# Fitting a nanobody to a winged-helix surface

The chemical problem at this site was to cover exposed hydrophobic side chains, mostly on helices, while satisfying the polar and charged groups scattered between them. The target was a Haloarculaceae protein containing a winged helix-turn-helix transcription repressor HrcA DNA-binding domain, and the sequence used may be just one domain of it. All structures and binding outcomes here were computer predictions, not measurements.

Target: MSLSPHTVLVTLCDRYDATEEPVAPDTVADLCGESPADVIRVLRSLCGTEFVVETDDGYRPTITAREFLRLNVELEDVVAVDVVDG

Starting nanobody: QVQLQESGGGLVQAGGSLTLSCAVSGLISSIDILGWFRQAPGKEREFVAAIRVSSGSTYYTDSVKGRFTISRDNAKNTVFLQMNSLKPEDTAVYYCAAFTESFFSGYSDGFDGIYWGQGTQVTVSS

Predicted structure:
């Protein structure tokens, strides 16, 4: 599994949405299955791009990041999948 | 590398129209999504409109649907935002953005998945 900025960002957003608290880099690393050092490098790069904010308590996503992730899904050329019969 | 340069901003009365342009240069083949974001004073930058390069599919934030249109000129590597029925609430610095394939494909030695222009001011007076 390769570490990508997208994977880190999705992981951060998912955790932040569940807790509504900044996320420690060790937590992101555990969830991604990657080294903390690699994850910290990616998180800091994302801070330089308006996607992530570093706080005293960890990292949180911005509105820009949430909109970007939604954009990527909404722009996919994906045919709607039939809903499983209830 | 990708370079983005916005133009077309200015002062316009409410109800008016304005067309923003974004000239795209550099490694254009790497671009997956082109879009417009805006930032009002004291707020985080927010999404306005985007287009997927490969499919031409578009997406808009709810507050601009029916008023704004994003489009591309493939021959000139330019993306446009046509803004109609402008409201004072649309006042912001508008940024062109390019999202590249590398955002999804791996870490390598740097983050080059997103590029931003310098922004162009749009002011809508009542």

Numbering runs sequentially along each chain, not by an antibody scheme. Each mutant was built from and compared with the incumbent, meaning the best design up to that point.

## CDR2 and the aromatic residues of CDR3

The first mutant changed the binder's Ala50 to Leu and Arg52 to Ile. Ala50 had rested on target Leu71, while Arg52 had hydrogen-bonded to Asn72 and leaned on Leu75. From what the model said, the pair likely had no effect on binding, so it was not kept. The pose shifted, with Leu50 reaching target Phe68 and Ile52 only grazing Val78. New hydrophobic contact may have offset the lost hydrogen bonds.

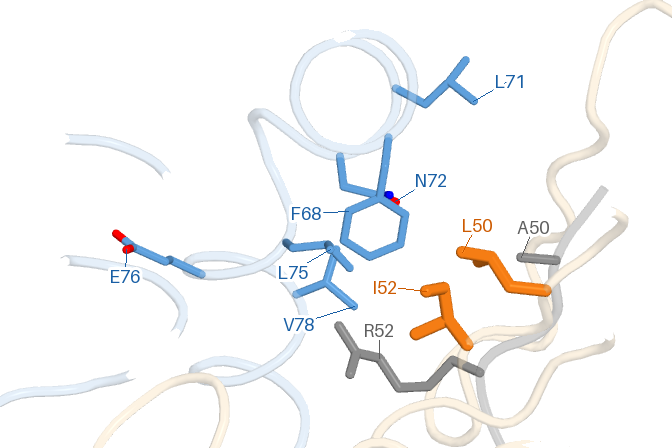
Arg52 to Ile and Ala50 to Leu near target Phe68, Leu71, Asn72 and Leu75, with old side chains gray, new ones orange and target residues blue. Throughout, dashed lines are the polar contacts of just the one model drawn; a bond that most other predictions lack is treated as absent in the text.

Next came Phe103 to Tyr in the binder's CDR3. The ring had sat against target Pro5, His6, Phe51 and Phe68, with a backbone hydrogen bond to His6. The predicted affinity conferred by Tyr trailed that of the incumbent. The model could not place this mutant reliably, but an added hydroxyl plausibly suited such a closely packed, largely nonpolar spot poorly.

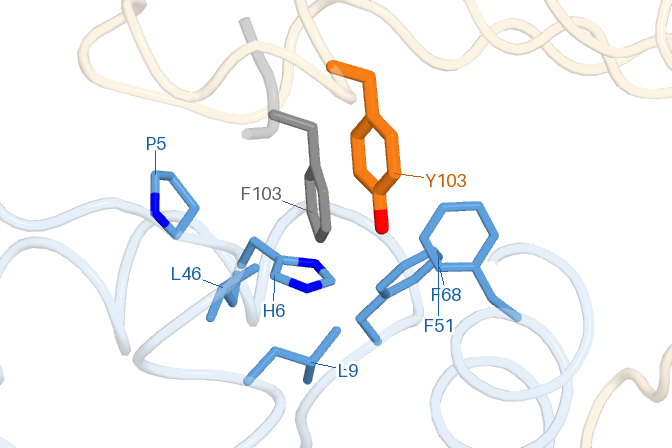
Phe103 to Tyr beside target Pro5, His6, Phe51 and Phe68.

Phe111 to Thr replaced a binder ring that had covered target Pro5, Ser45 and Thr49. For this binder, the replacement was predicted to be binding-neutral and was set aside. Thr111 made no lasting contact, which suggested that the ring had contributed little overall.

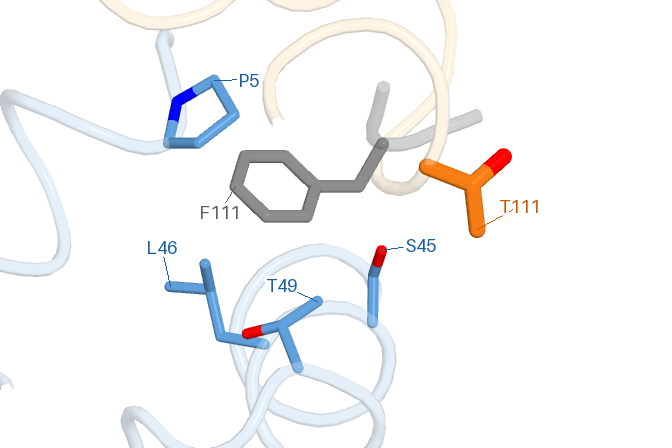
Phe111 to Thr near target Pro5, Ser45 and Thr49.

Ser57 to Tyr was then paired with Phe99 to Tyr. The binder's Ser57 had brushed target Leu75, and Phe99 had lain against Phe51 and Phe68. According to the model, the pair likely diminished binding. No dependable pose emerged. A hydroxyl between two target phenyl rings might have been costly, but so might the extra bulk at 57.

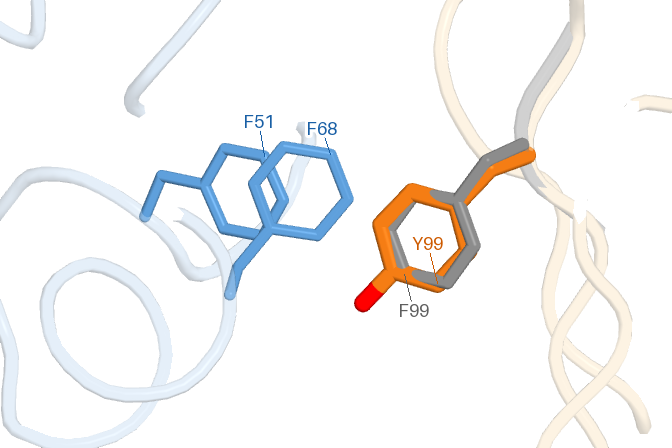
Phe99 to Tyr next to target Phe51 and Phe68.

Tyr59 to Lys altered a CDR2 residue that had hydrogen-bonded to target Arg70 and also touched Leu71, Glu74 and Leu75. The computed affinity with Lys roughly equaled that of the incumbent, which stayed. Lys59 kept only the leucine contacts, so its aliphatic stem may have supplied what mattered there.

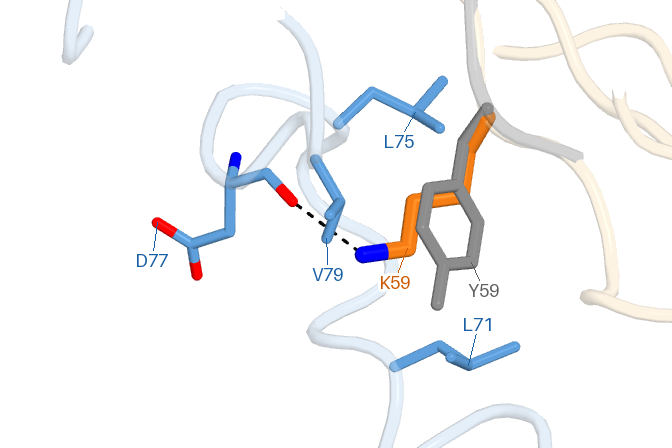
Tyr59 to Lys near target Leu71 and Leu75, with the old binder laid onto the new pose.

Another mutant combined Arg52 to Asp with Phe99 to Tyr, changing the binder's partners for target Asn72 and Leu75 and for Phe51 and Phe68. This combination was predicted to hinder binding. Its pose was too uncertain to interpret. Tyr99 had now appeared in two losing mutants, making it a suspect, although a carboxylate near the target's acidic Glu76 could also have hurt.

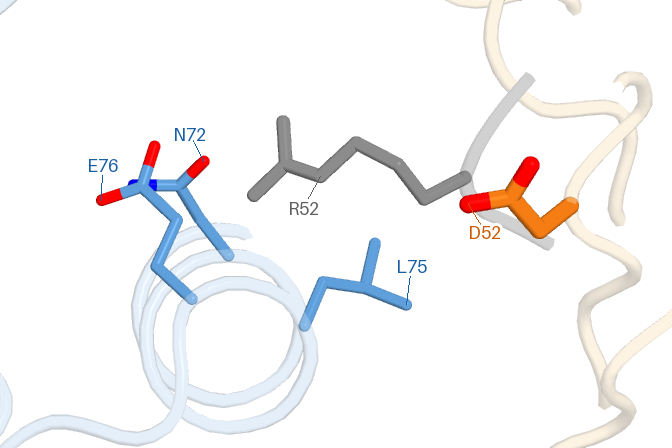
Arg52 to Asp near target Asn72, Leu75 and Glu76.

Ser55 to Tyr and Ser102 to Leu enlarged two binder serines. The first had no consistent partner, and the second had just reached target Pro5. In the model, they likely left binding unchanged, and neither was kept. Tyr55 found target Val79 and Leu102 skimmed Ser4 and Pro5, contacts that were probably too peripheral to matter.

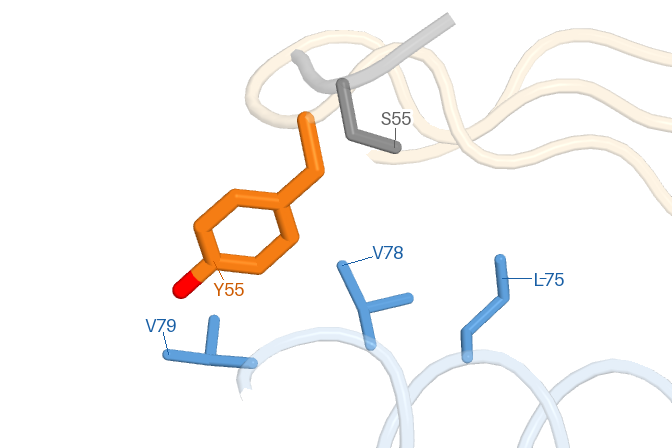
Ser55 to Tyr near target Leu75, Val78 and Val79.

## CDR3 along the target's N-terminus

Tyr107 to Ser and Phe111 to Asp removed binder rings that had touched target Leu3 and, respectively, Pro5, Ser45 and Thr49. The predicted affinity conferred by the pair far exceeded that of the incumbent, and this mutant took its place. Ser107 only brushed target Ser2, and Asp111 had no steady partner. The gains appeared elsewhere: binder Ile33 met Phe68, Arg45 formed a salt bridge with Glu50, and the Phe47 backbone hydrogen-bonded to Glu67. Shedding bulk may have let the whole nanobody seat better. Thr111 alone had been neutral, so losing that ring was probably not the full explanation.

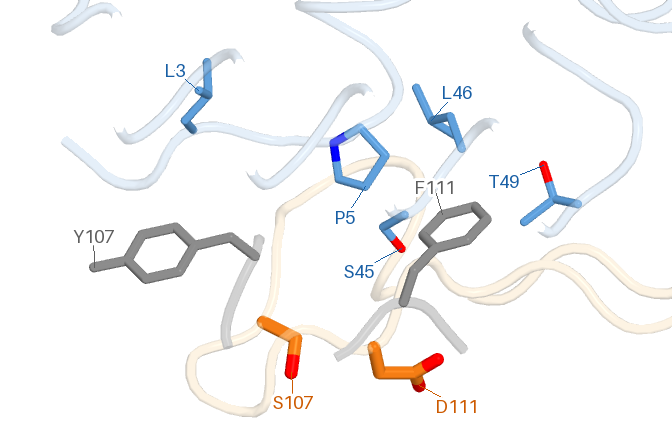
Phe111 to Asp and Tyr107 to Ser near target Leu3, Pro5, Ser45 and Thr49.

On that background, Ser57 to Tyr was combined with Phe104 to Asn. The binder's Ser57 had hydrogen-bonded to the backbone of target Leu75. Phe104 had contacted His6, Phe68 and Asn72, with its backbone bonded to Ser4. Here the replacements were expected to hinder binding severely. Tyr57 rested on Leu75, Asn104 kept only the backbone bond, and the salt bridge to target Glu50 disappeared. Losing the ring was a plausible cause, though Tyr57 had also featured in an earlier setback.

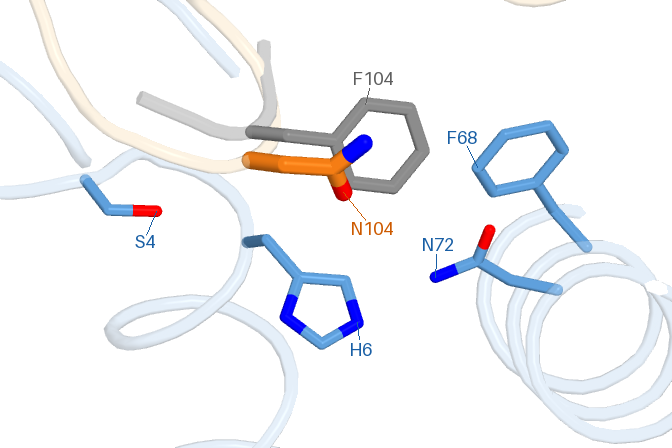
Phe104 to Asn beside target Ser4, His6, Phe68 and Asn72.

Phe104 to Tyr changed the same binder ring, this time alongside Gly106 to Asp, at a position that had skirted target Ser2 through Pro5. From what the model said, these likely enhanced binding, and both entered the incumbent. Tyr104 stayed on target His6 and hydrogen-bonded to Asn72, while Asp106 settled against Ser2. Binder Ser107 gained backbone hydrogen bonds with target Leu3 and Arg41. The hydroxyl had found a partner, and replacing glycine may have steadied the loop, but the two effects could not be separated.

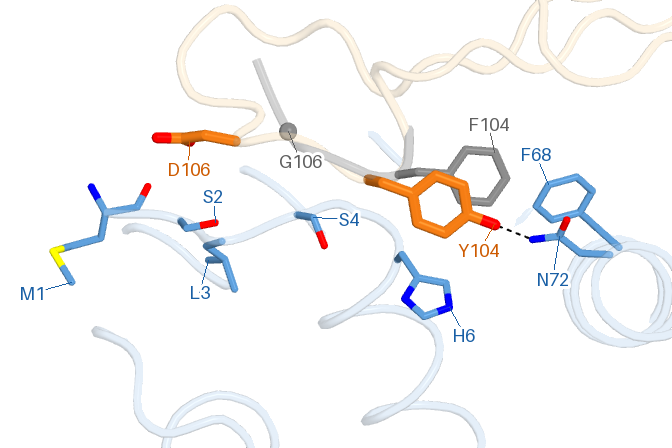
Phe104 to Tyr and Gly106 to Asp near target Ser2, Leu3, His6 and Asn72.

The next mutant carried Asp106 to Ile and Ile114 to Tyr. These binder residues had touched target Ser2 and the Thr49 and Phe51 patch, respectively. Its computed affinity fell far below the incumbent's. Ile106 still met Ser2. Tyr114 hydrogen-bonded to target Thr49 and the Ser45 backbone and touched Leu46, but left Phe51. Binder Arg52 also lost its bond to the Asn72 backbone. The larger ring may have disturbed the fit, or the loop may have needed Asp106.

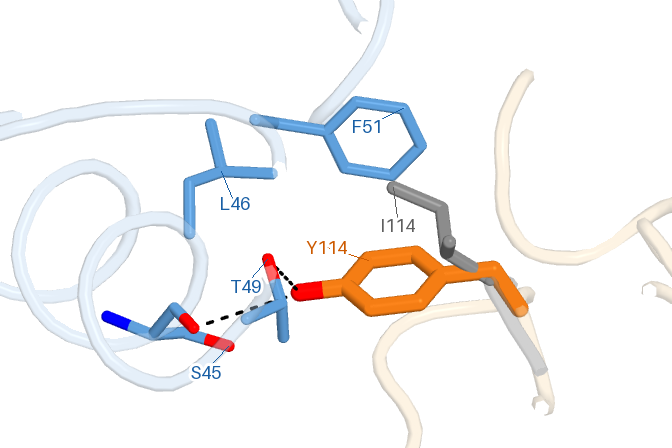
Ile114 to Tyr near target Ser45, Leu46, Thr49 and Phe51.

Ser108 to Thr added a methyl group to a binder residue that had scarcely reached target Arg41. It was predicted to be binding-neutral and was not adopted. Thr108 held no steady contact, consistent with a position outside the main interface.

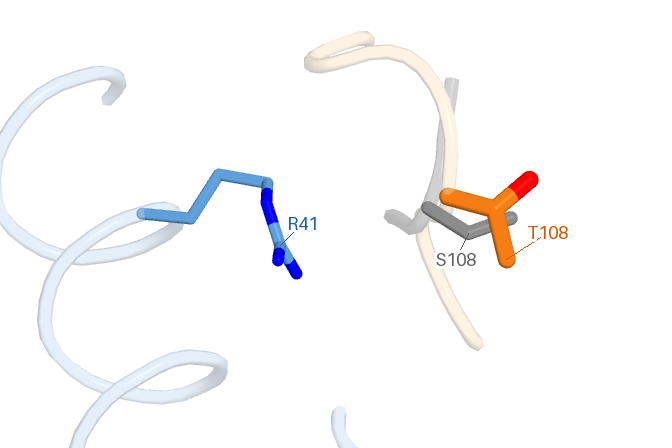
Ser108 to Thr near target Arg41.

Tyr104 to Asp came with Ser105 to Thr. The binder's Tyr104 had bridged target His6 and Asn72, while Ser105 had lightly touched Leu3, Ser4 and Pro5. The model indicated that binding was likely much diminished. Asp104 still touched His6 and hydrogen-bonded to it, but no longer reached Asn72, and Thr105 behaved much as serine had. Together with the Asn104 mutant, this suggested a need for a ring at 104, although neither replacement was tested alone.

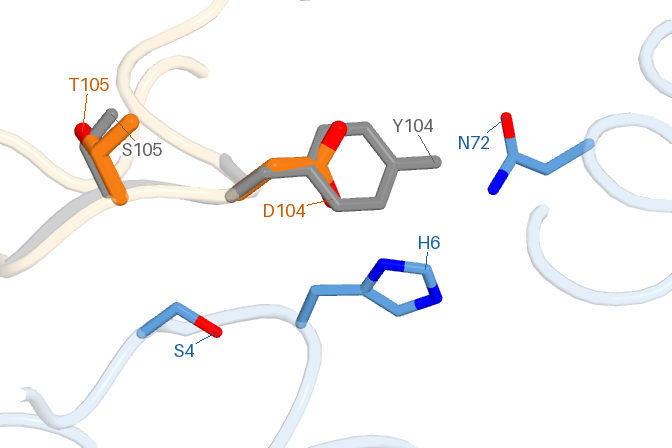
Tyr104 to Asp and Ser105 to Thr near target Ser4, His6 and Asn72.

Asp106 to Gly and Ser107 to Tyr restored two of the binder's starting residues. Asp106 had lain on target Ser2, while Ser107 had touched Pro5 and hydrogen-bonded to Leu3 and Arg41. The predicted affinity conferred by this pair trailed the incumbent's by a wide margin. Gly106 made only glancing contacts. Tyr107 kept the Leu3 bond and spread over Pro5, Val42 and Ser45, but lost Arg41, and binder Ile33 parted from target Leu71 and Asn72. A bulky 107 may have propped the interface open, with glycine perhaps loosening the loop.

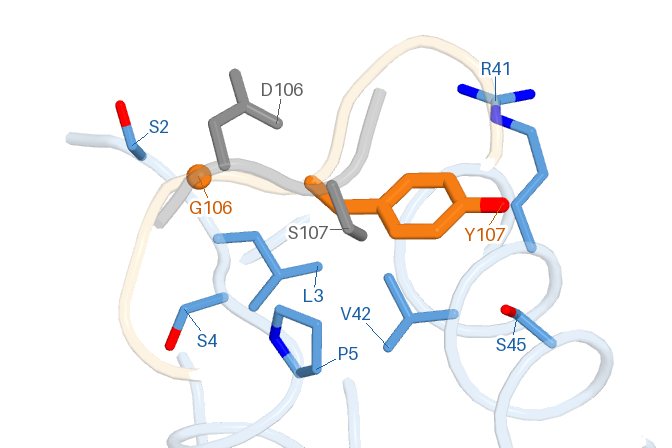
Ser107 to Tyr and Asp106 to Gly near target Ser2, Leu3, Pro5, Arg41, Val42 and Ser45.

## The Phe68 patch and the CDR2 rim

Phe103 to Leu changed a binder ring that by then touched target Pro5, His6, Leu9, Phe68 and Leu69. For this binder, the replacement was predicted to help binding, and it joined the incumbent. Leu103 retained only the Phe68 contact and the backbone bond to His6, so added contact did not explain the gain. Since the larger Tyr had fared worse earlier, a tight spot preferring a smaller hydrophobe was a reasonable inference.

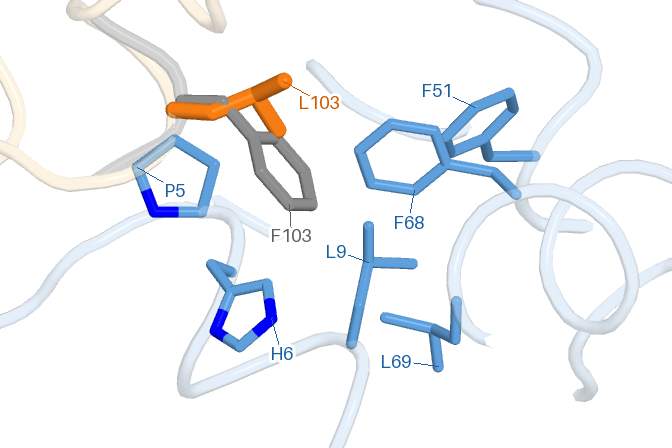
Phe103 to Leu among target Pro5, His6, Leu9, Phe51, Phe68 and Leu69.

Thr58 to Leu involved a CDR2 residue that had only grazed target Leu75. By the model's account, it likely had no effect on binding, and the incumbent stood. Leu58 came no more firmly into contact, so its extra hydrophobic surface probably went unused.

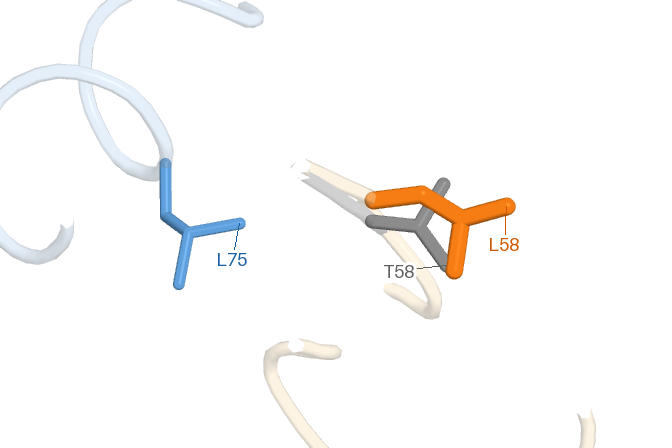
Thr58 to Leu near target Leu75.

Ser55 to Ile revisited a binder position with no regular partner. The expected affinity about matched the incumbent's, so serine stayed. Ile55 brushed target Leu75, and binder Ser57 gained a hydrogen bond to that residue's backbone. As with Tyr55, contact at this rim seemed to add little.

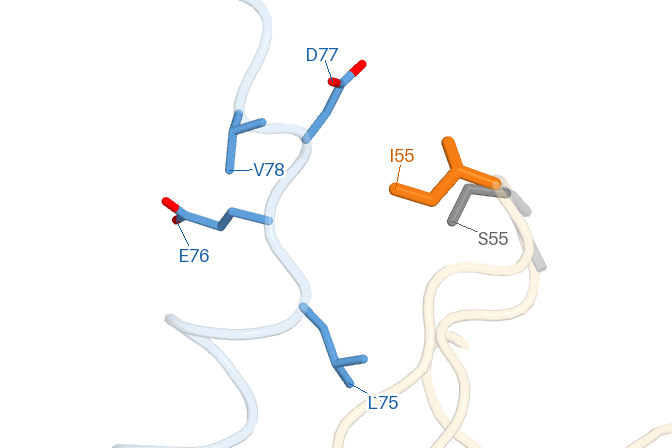
Ser55 to Ile near target Leu75, Glu76, Asp77 and Val78.

## The whole interface

The best design carried Phe103 to Leu, Phe104 to Tyr, Gly106 to Asp, Tyr107 to Ser and Phe111 to Asp, all in CDR3. Its interface was modelled with confidence, and its predicted binding was far better than that of the starting nanobody.

Final nanobody: QVQLQESGGGLVQAGGSLTLSCAVSGLISSIDILGWFRQAPGKEREFVAAIRVSSGSTYYTDSVKGRFTISRDNAKNTVFLQMNSLKPEDTAVYYCAAFTESLYSDSSDGDDGIYWGQGTQVTVSS

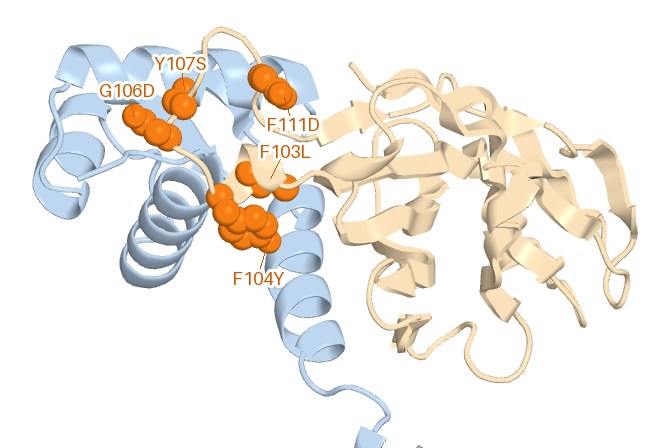
The final complex, with the target pale blue, the binder pale orange and side chains that differ from the start as orange spheres.

The predictions favored hydrophobic cover for target Phe51 and Phe68, supplied by binder Phe99, Leu103, Ile114 and Trp116. Target Leu71 and Leu75 were covered chiefly by Ile33, Phe47 and Tyr59. The nanobody framework also offered complementary charges, Glu44 for target Arg60 and Arg45 for Glu50, although these were never varied.

In CDR3, the model preferred a compact hydrophobe at 103 and an aromatic at 104, with Tyr able to reach target Asn72. Small polar residues were favored at 106, 107 and 111, in a loop that bonded to the target's backbone at Leu3 and His6. Only the preferences at 103 were isolated by single replacements.

The predictions argued against Tyr at 103 and, from paired replacements, against Tyr at 57, 99, 107 or 114, Asp at 52, and short polar side chains at 104. Extra bulk at 55, 58, 102 or 108 brought no computed benefit. Overall, they favored a CDR3 that fitted closely against the target's N-terminus over one crowded with large rings.